# Questions about a minibinder for a DUF3630 family protein

An isoleucine sits in a loop of the target, a DUF3630 family protein, with an aspartate beside it and another two residues along. The starting design, a helical minibinder of 70 residues, meets this loop with both hydrophobic and charged side chains.

Target sequence: MKIINTDTPINASEYADFLRQKLLPLFKERRQVELTFNIVNTDDSIEIQNTDIYDGFLFRFEFKGNEIDVIKSEHYTDDVNVLTLEDILNNLYMEFPGRDNISLIEEGS

Starting binder: SSRAEILAEIARLQRRFEAAGDDEEEDERIIRELFDLLERADEPELNNMILKLIAMTRKHMREMRARRAQ

Here is the predicted structure of the unmutated complex.
Amino acid sequence: MKIINTDTPINASEYADFLRQKLLPLFKERRQVELTFNIVNTDDSIEIQNTDIYDGFLFRFEFKGNEIDVIKSEHYTDDVNVLTLEDILNNLYMEFPGRDNISLIEEGS
Amino acid sequence: SSRAEILAEIARLQRRFEAAGDDEEEDERIIRELFDLLERADEPELNNMILKLIAMTRKHMREMRARRAQ
Repeated sequence: MKIINTDTPINASEYADFLRQKLLPLFKERRQVELTFNIVNTDDSIEIQNTDIYDGFLFRFEFKGNEIDVIKSEHYTDDVNVLTLEDILNNLYMEFPGRDNISLIEEGS
Repeated sequence: SSRAEILAEIARLQRRFEAAGDDEEEDERIIRELFDLLERADEPELNNMILKLIAMTRKHMREMRARRAQ
């Protein structure tokens, strides 16, 4: 689990649109596989999922004002596609919320 | 694992899927083995073959569960 602390609140719907615009094309470019993902936004949460392949979410984001909790699936931790998503996500945090808006990133067990 | 070894495992799992019929527990075992194979198959083409078989097996399980619920 990762906790991203920001100086300004992040809107879940805006973040979902950002992921659709940035994450999905970057995954396709990186992985050259016939695999795509749904970005599902419900209230103040986002799930990255593909239920044709994977049970449940691969990543879940919970938006709590100035805090984003990023929850990685416990079931697919060594899956190359999930590891690729994670690497892309880690780089994307520097674009949105953005380096200047991030005050602290905490790594949980 | 070599490409040839991965391809052989895909073919074996596909035959097991075709032979499984309406055995949901066997489909679950096949899926677990496919995910294990996916970790060893880094090439995109092999990955796509394994992903397709996972999707087919999961679709079959959903159809089987729907029939049993009626």

Every complex described here is a computer model, and every binding outcome is a prediction, not a measurement. All substitutions are in the binder. Each mutant is made from, and compared with, the current lead, which begins as the starting design.

## 1. Positions 44 and 51

Q: In helix 3, P44 rests on target Q32, and L51 on target L35 and I53. What do P44->I and L51->V do to predicted affinity?

A: They reduce it. I44 adds contact with target V33, but V51 no longer reaches target L35. The shorter valine may be the cost, though the substitutions are not tested separately.

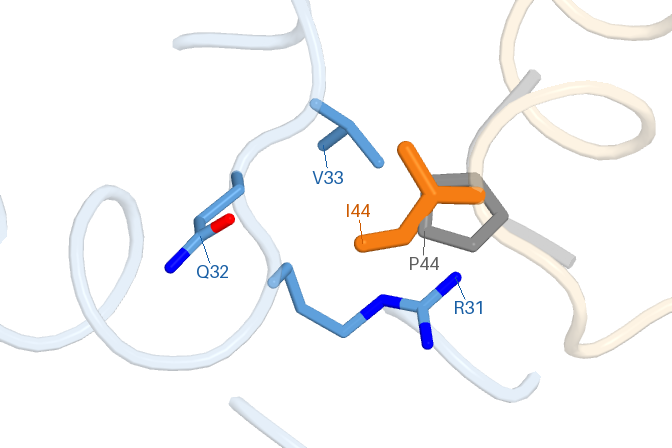
P44->I beside target R31, Q32 and V33, with the old side chain gray, the new one orange and target residues blue. Here and below, any dashes link polar atoms that lie close in one sampled model; the text follows the consensus of the predictions, so the two can differ.

## 2. Positions 38 and 54

Q: L38, in helix 2, grazes target Y54, D79 and N81, while I54, in helix 3, lies against target I53. Do L38->M and I54->P hurt binding?

A: Yes, badly, by prediction. No reliable complex emerges. Proline is the likelier culprit, since it tends to disrupt a helix.

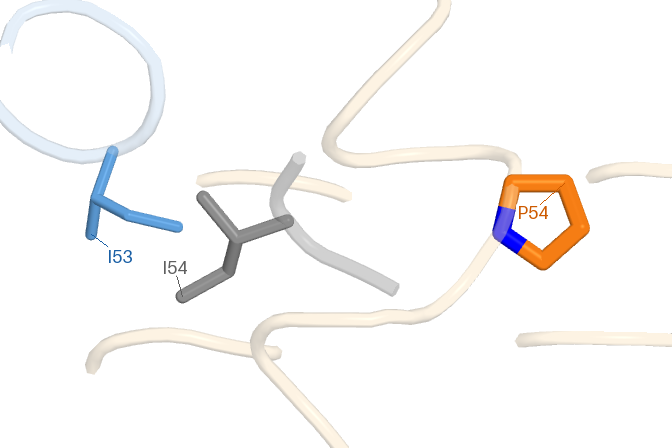
I54->P near target I53, with the mutant laid onto the current lead's pose.

## 3. Positions 39 and 47

Q: E39, in helix 2, lies against the like-charged target D78. N47, in helix 3, touches target V33 and hydrogen-bonds to target N81. Judge the E39->M, N47->H mutant: does binding drop?

A: No, predicted binding climbs, and this becomes the current lead. M39 keeps the contact with target D78 without the repulsion. H47 stays on target V33 and hydrogen-bonds to target R31. Either change could explain the gain.

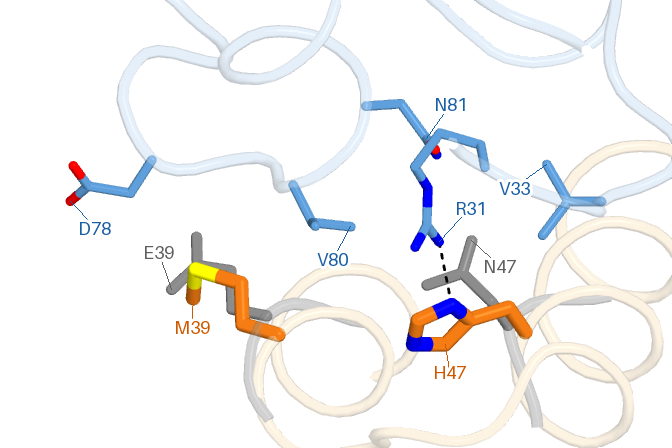
N47->H and E39->M with target R31, V33, D78, V80 and N81.

## 4. Position 58

Q: R58, in helix 3, hydrogen-bonds to the target backbone from T51 to Y54 and forms a salt bridge with target D55. What does R58->E do to affinity?

A: Predicted affinity falls sharply, with no dependable pose. Glutamate cannot donate those hydrogen bonds, and the acidic loop probably repels it.

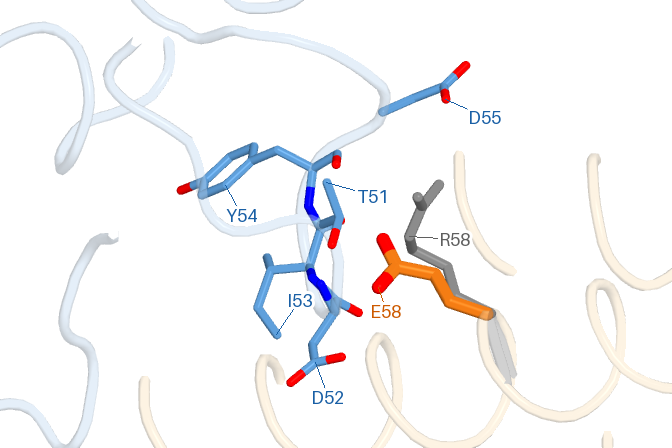
R58->E, overlaid on the current lead's pose, by target residues T51 to D55.

## 5. Position 55

Q: A55, in helix 3, only brushes target D52 and I53. Does A55->E hurt binding?

A: Yes, the predicted loss is large. E55 puts a negative charge near target D52. Binder R58 loses its bonds to the backbone of target D52 and I53, and binder M39 leaves target D78. Repulsion, added bulk or both may unseat the helix.

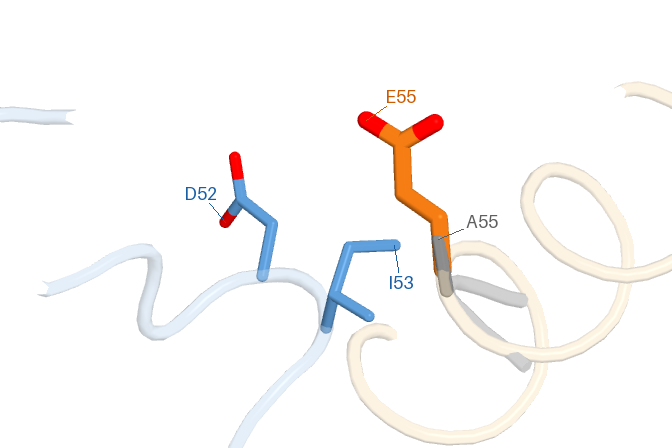
A55->E beside target D52 and I53.

## 6. Position 42

Q: D42, in the loop between helices 2 and 3, has no lasting target contact in the current lead. Does binding drop with D42->E?

A: No, it climbs in the model, and the mutant becomes the current lead. E42 has no lasting contact either, so the interface does not explain the gain.

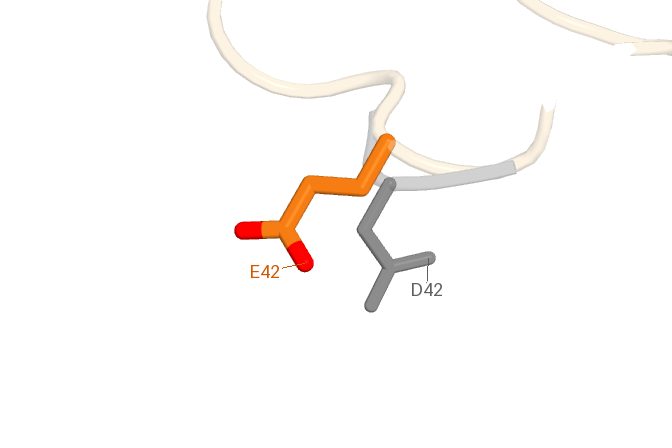
D42->E, with no target residue close enough to draw.

## 7. Positions 47 and 55

Q: In the current lead, H47 touches target V33 and hydrogen-bonds to target N81, while A55 skims target D52 and I53. What do H47->S and A55->H do to affinity?

A: They greatly reduce predicted affinity. S47 bonds to target R31 but gives up both earlier contacts, and H55 presses on target D52. Lost packing and new crowding may both contribute.

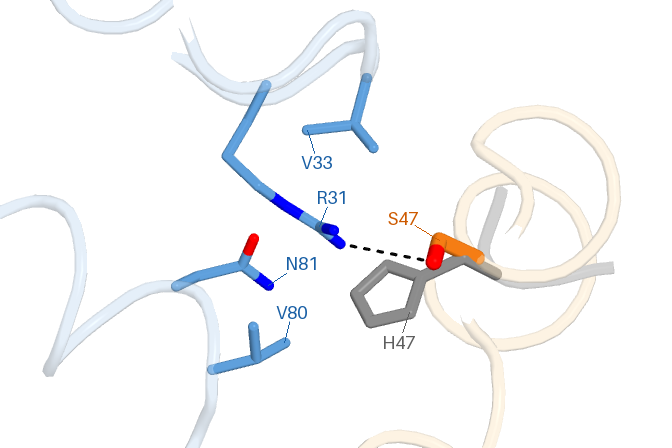
H47->S with target R31, V33, V80 and N81.

## 8. Positions 54 and 55

Q: I54 leans on target I53, and A55 lightly meets target D52 and I53. Do I54->M and A55->I hurt binding?

A: Yes, the predicted harm is severe, and no convincing pose forms. Both new residues are hydrophobic, which suggests that shape and size matter here too.

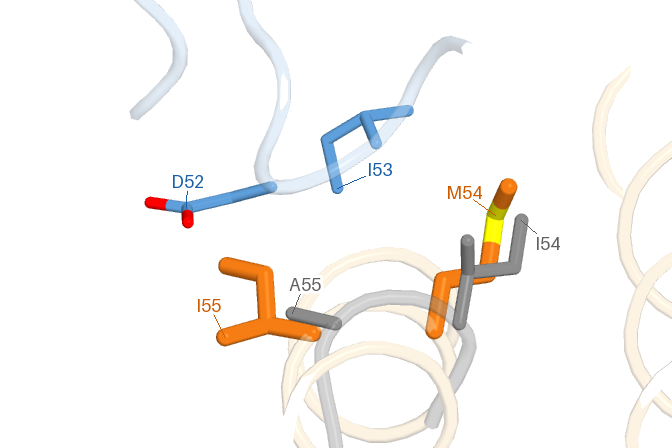
I54->M and A55->I near target D52 and I53.

## 9. Positions 35 and 62

Q: F35, in helix 2, nestles against target I53, Y54 and Y76. R62, in helix 3, forms a salt bridge with target D52. Judge the F35->R, R62->Y mutant: does binding drop?

A: Yes, predicted binding drops steeply. R35 bonds to target D55 and the backbone of target I53, but Y62 finds no stable partner. The binder shifts: its M39 moves onto the two target tyrosines, and its R58 loses several contacts. The new polar bonds apparently cannot replace the aromatic packing and the original salt bridge.

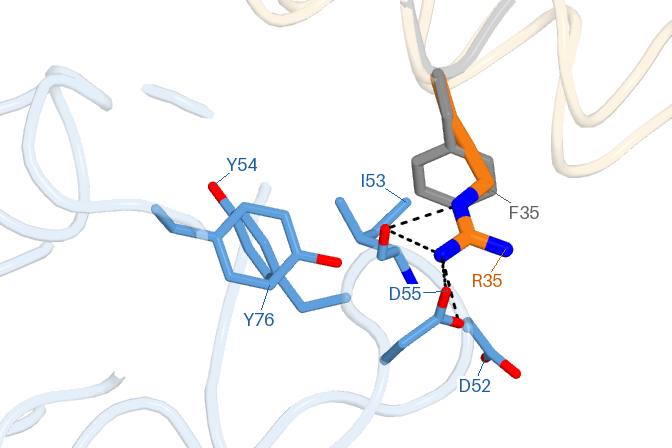
F35->R with target D52 to D55 and Y76, the old binder laid onto the new pose.

## 10. Positions 47 and 58

Q: H47 contacts target V33 and N81. R58 bonds to target D55 and the backbone of target T51, and rests on target I53. What do H47->Q and R58->M do to affinity?

A: They cut predicted affinity heavily, and the pose moves. Q47 trades its contacts for a bond to target R31, while M58 merely skims the loop. Methionine lacks arginine's charge and hydrogen-bond donors, which probably accounts for some of the loss.

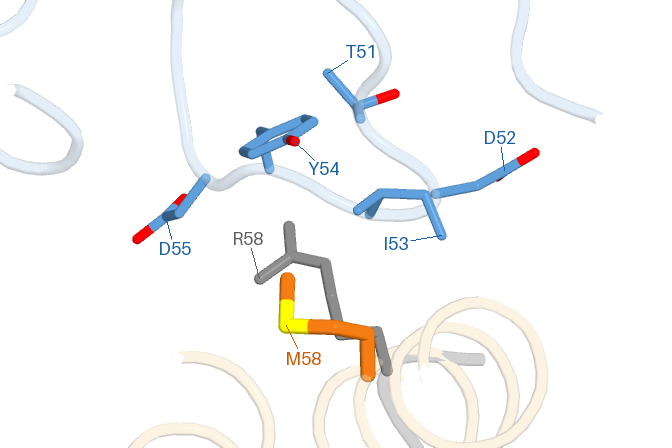
R58->M by target residues T51 to D55.

## 11. Positions 51 and 55

Q: L51 rests on target I53, and A55 sits at the edge of target D52 and I53. Do L51->E and A55->V hurt binding?

A: Yes, predicted binding is much weaker, despite new contacts. E51 pairs with target R31, bonds to target N81 and touches target L35 and I53, while V55 presses on target D52 and I53. Binder H47 loses target V33. Placing a charge among hydrophobic residues, or crowding the loop, may outweigh the additions.

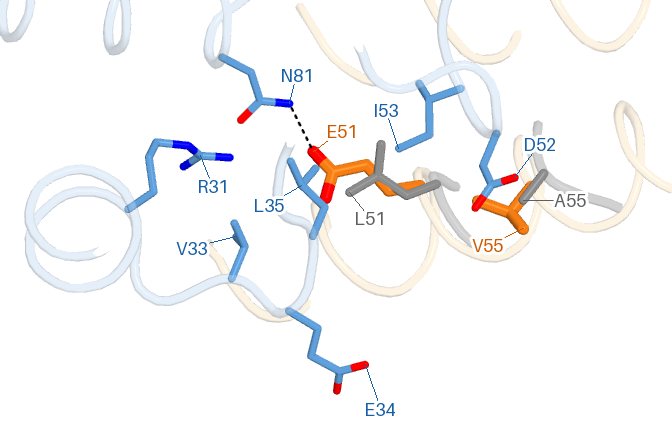
L51->E and A55->V with target R31, V33, E34, L35, D52, I53 and N81.

## 12. Positions 58 and 62

Q: R58 and R62 form salt bridges with target D55 and D52, respectively. Does binding drop with R58->Y and R62->N?

A: Yes, predicted binding plunges, and the model finds no trustworthy pose. Removing both positive charges likely leaves little to hold the acidic loop.

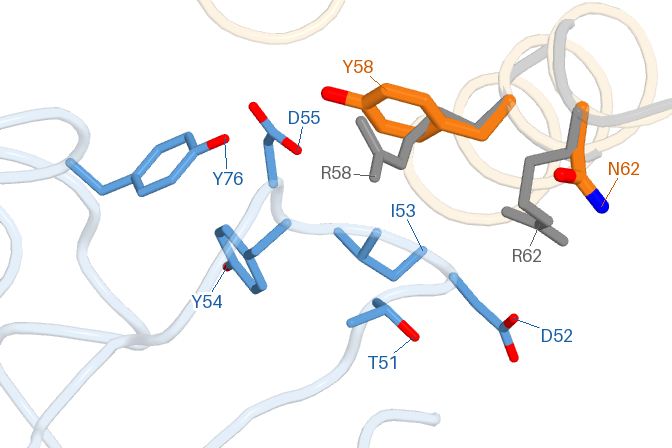
R58->Y and R62->N, overlaid on the current lead's pose, near target T51 to D55 and Y76.

## 13. Positions 55 and 58

Q: A55 grazes target D52 and I53, while R58 bonds to target T51 and D55. What do A55->Y and R58->Y do to affinity?

A: They lower predicted affinity drastically, leaving the pose uncertain. Two large rings may not fit against the loop, and neither supplies the arginine's charge.

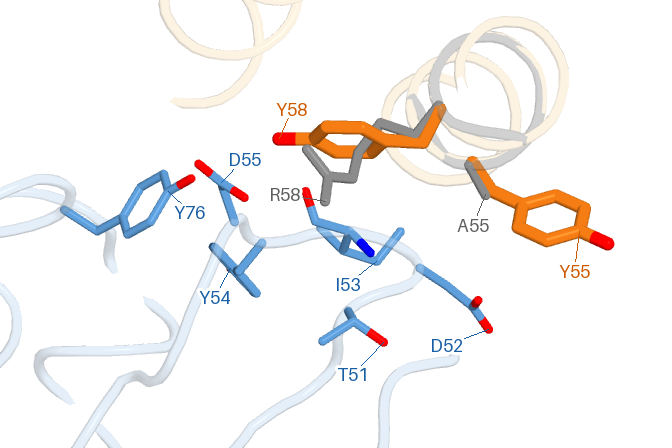
A55->Y and R58->Y, overlaid on the current lead's pose, near target T51 to D55 and Y76.

## 14. Positions 39 and 44

Q: M39 touches target D78, and P44 touches target Q32. Do M39->A and P44->N hurt binding?

A: No, they are predicted to help, and this becomes the current lead. A39 has no persistent target contact. N44 touches target Q32 and V33 and hydrogen-bonds to the Q32 backbone. That bond, which neither proline nor isoleucine offers, is a plausible reason, though the alanine may share the credit.

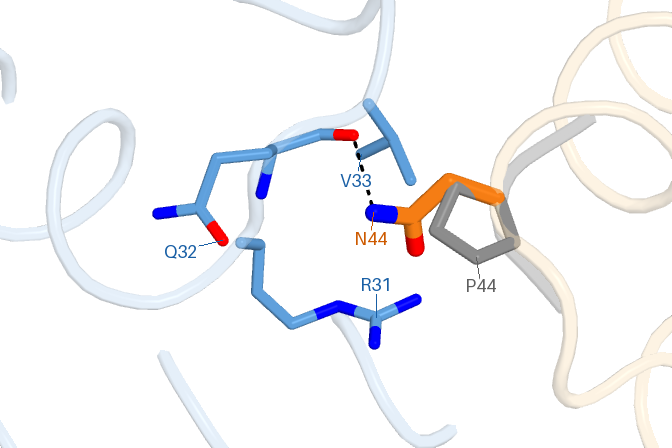
P44->N with target R31, Q32 and V33.

## 15. Position 54

Q: I54 lies against target I53. Judge the I54->R mutant: does binding drop?

A: Yes, predicted binding drops a long way, and no credible pose remains. Despite the nearby target aspartates, this position seems to need a compact hydrophobic side chain.

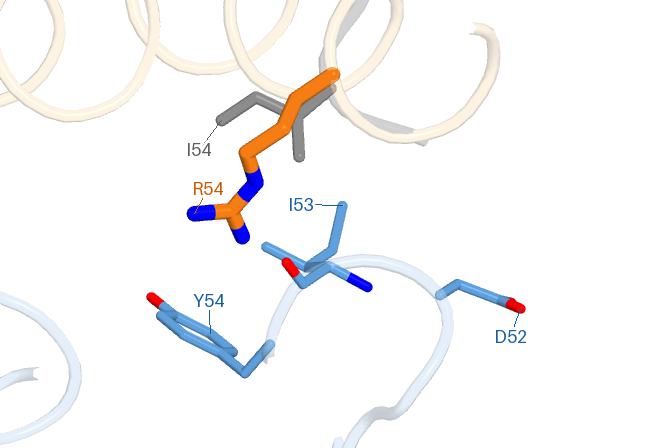
I54->R, overlaid on the current lead's pose, near target D52, I53 and Y54.

## 16. Positions 51 and 54

Q: L51 and I54 both rest on target I53. What do L51->H and I54->D do to affinity?

A: Predicted affinity collapses, with no well-defined complex. Polar side chains probably make poor cover for the target's isoleucine, and its acidic neighbors may repel the new aspartate.

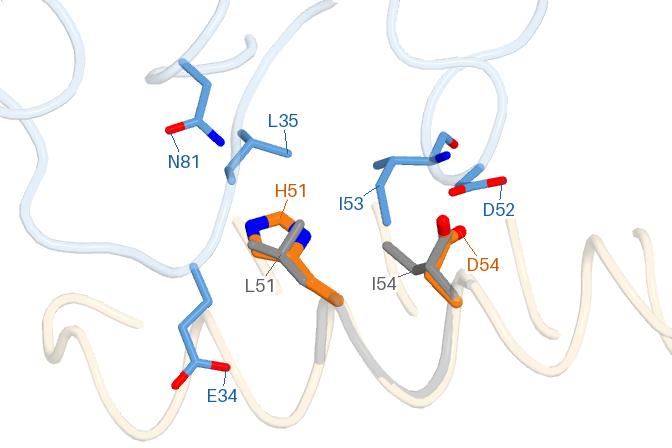
L51->H and I54->D, overlaid on the current lead's pose, near target E34, L35, D52, I53 and N81.

## 17. Positions 54 and 55

Q: I54 contacts target I53, and A55 brushes target D52 and I53. Do I54->R and A55->K hurt binding?

A: Yes, severely, in the model, which settles on no reliable pose. I54->R does the same alone, so the lysine brings no rescue and its own effect is unknown.

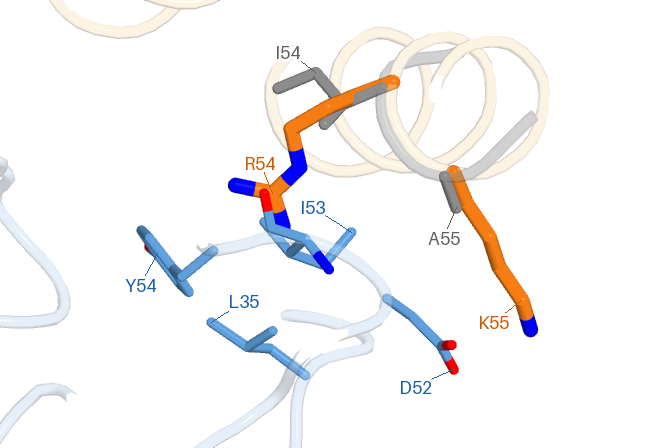
I54->R and A55->K, overlaid on the current lead's pose, near target L35, D52, I53 and Y54.

## 18. Position 62

Q: R62 forms a salt bridge with target D52 and bonds to the backbone of target T51. Does binding drop with R62->L?

A: Yes, predicted binding drops, though less than with R58->E. L62 holds no lasting contact. Binder N44 and H47 also lose target V33, and N44 swaps its bond to target Q32 for one to target R31. The arginine likely helps keep the whole helix seated.

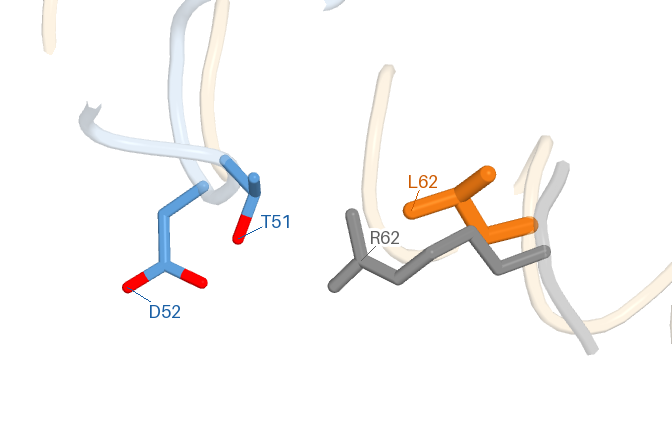
R62->L beside target T51 and D52.

## What the target wants

The best design is mutant 14, which carries E39->A, D42->E, P44->N and N47->H. It has a confidently modeled interface and is predicted to bind far better than the starting design.

Final binder: SSRAEILAEIARLQRRFEAAGDDEEEDERIIRELFDLLARAEENELHNMILKLIAMTRKHMREMRARRAQ

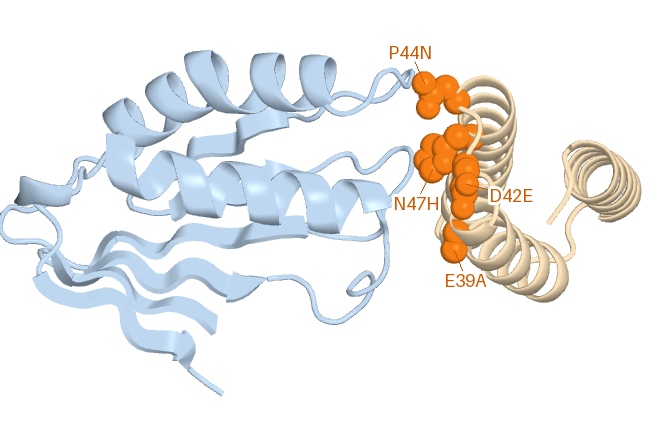
The final complex, with the target pale blue, the binder pale orange and side chains that differ from the start as orange spheres.

The predictions favor hydrophobic cover for target I53 from binder F35, L51 and I54, with F35 also meeting target Y54 and Y76. They favor arginines at binder positions 58 and 62, which pair with target D55 and D52 and bond to the loop's backbone. Position 55 appears to need a small residue, since every mutant that enlarges its alanine fares much worse, although only glutamate is tried alone.

Along target R31 to E34, the favored binder residues both pack and hydrogen-bond: N44, H47 and the untested N48. The last two improvements aside from position 42 also include a neutral residue at position 39, near target D78, though its effect is never isolated. Glutamate is favored over aspartate at 42 for reasons the contacts do not reveal.

The models argue against negative charge facing the acidic loop, polar or charged replacements around target I53, extra bulk at position 55 and proline in the middle of helix 3.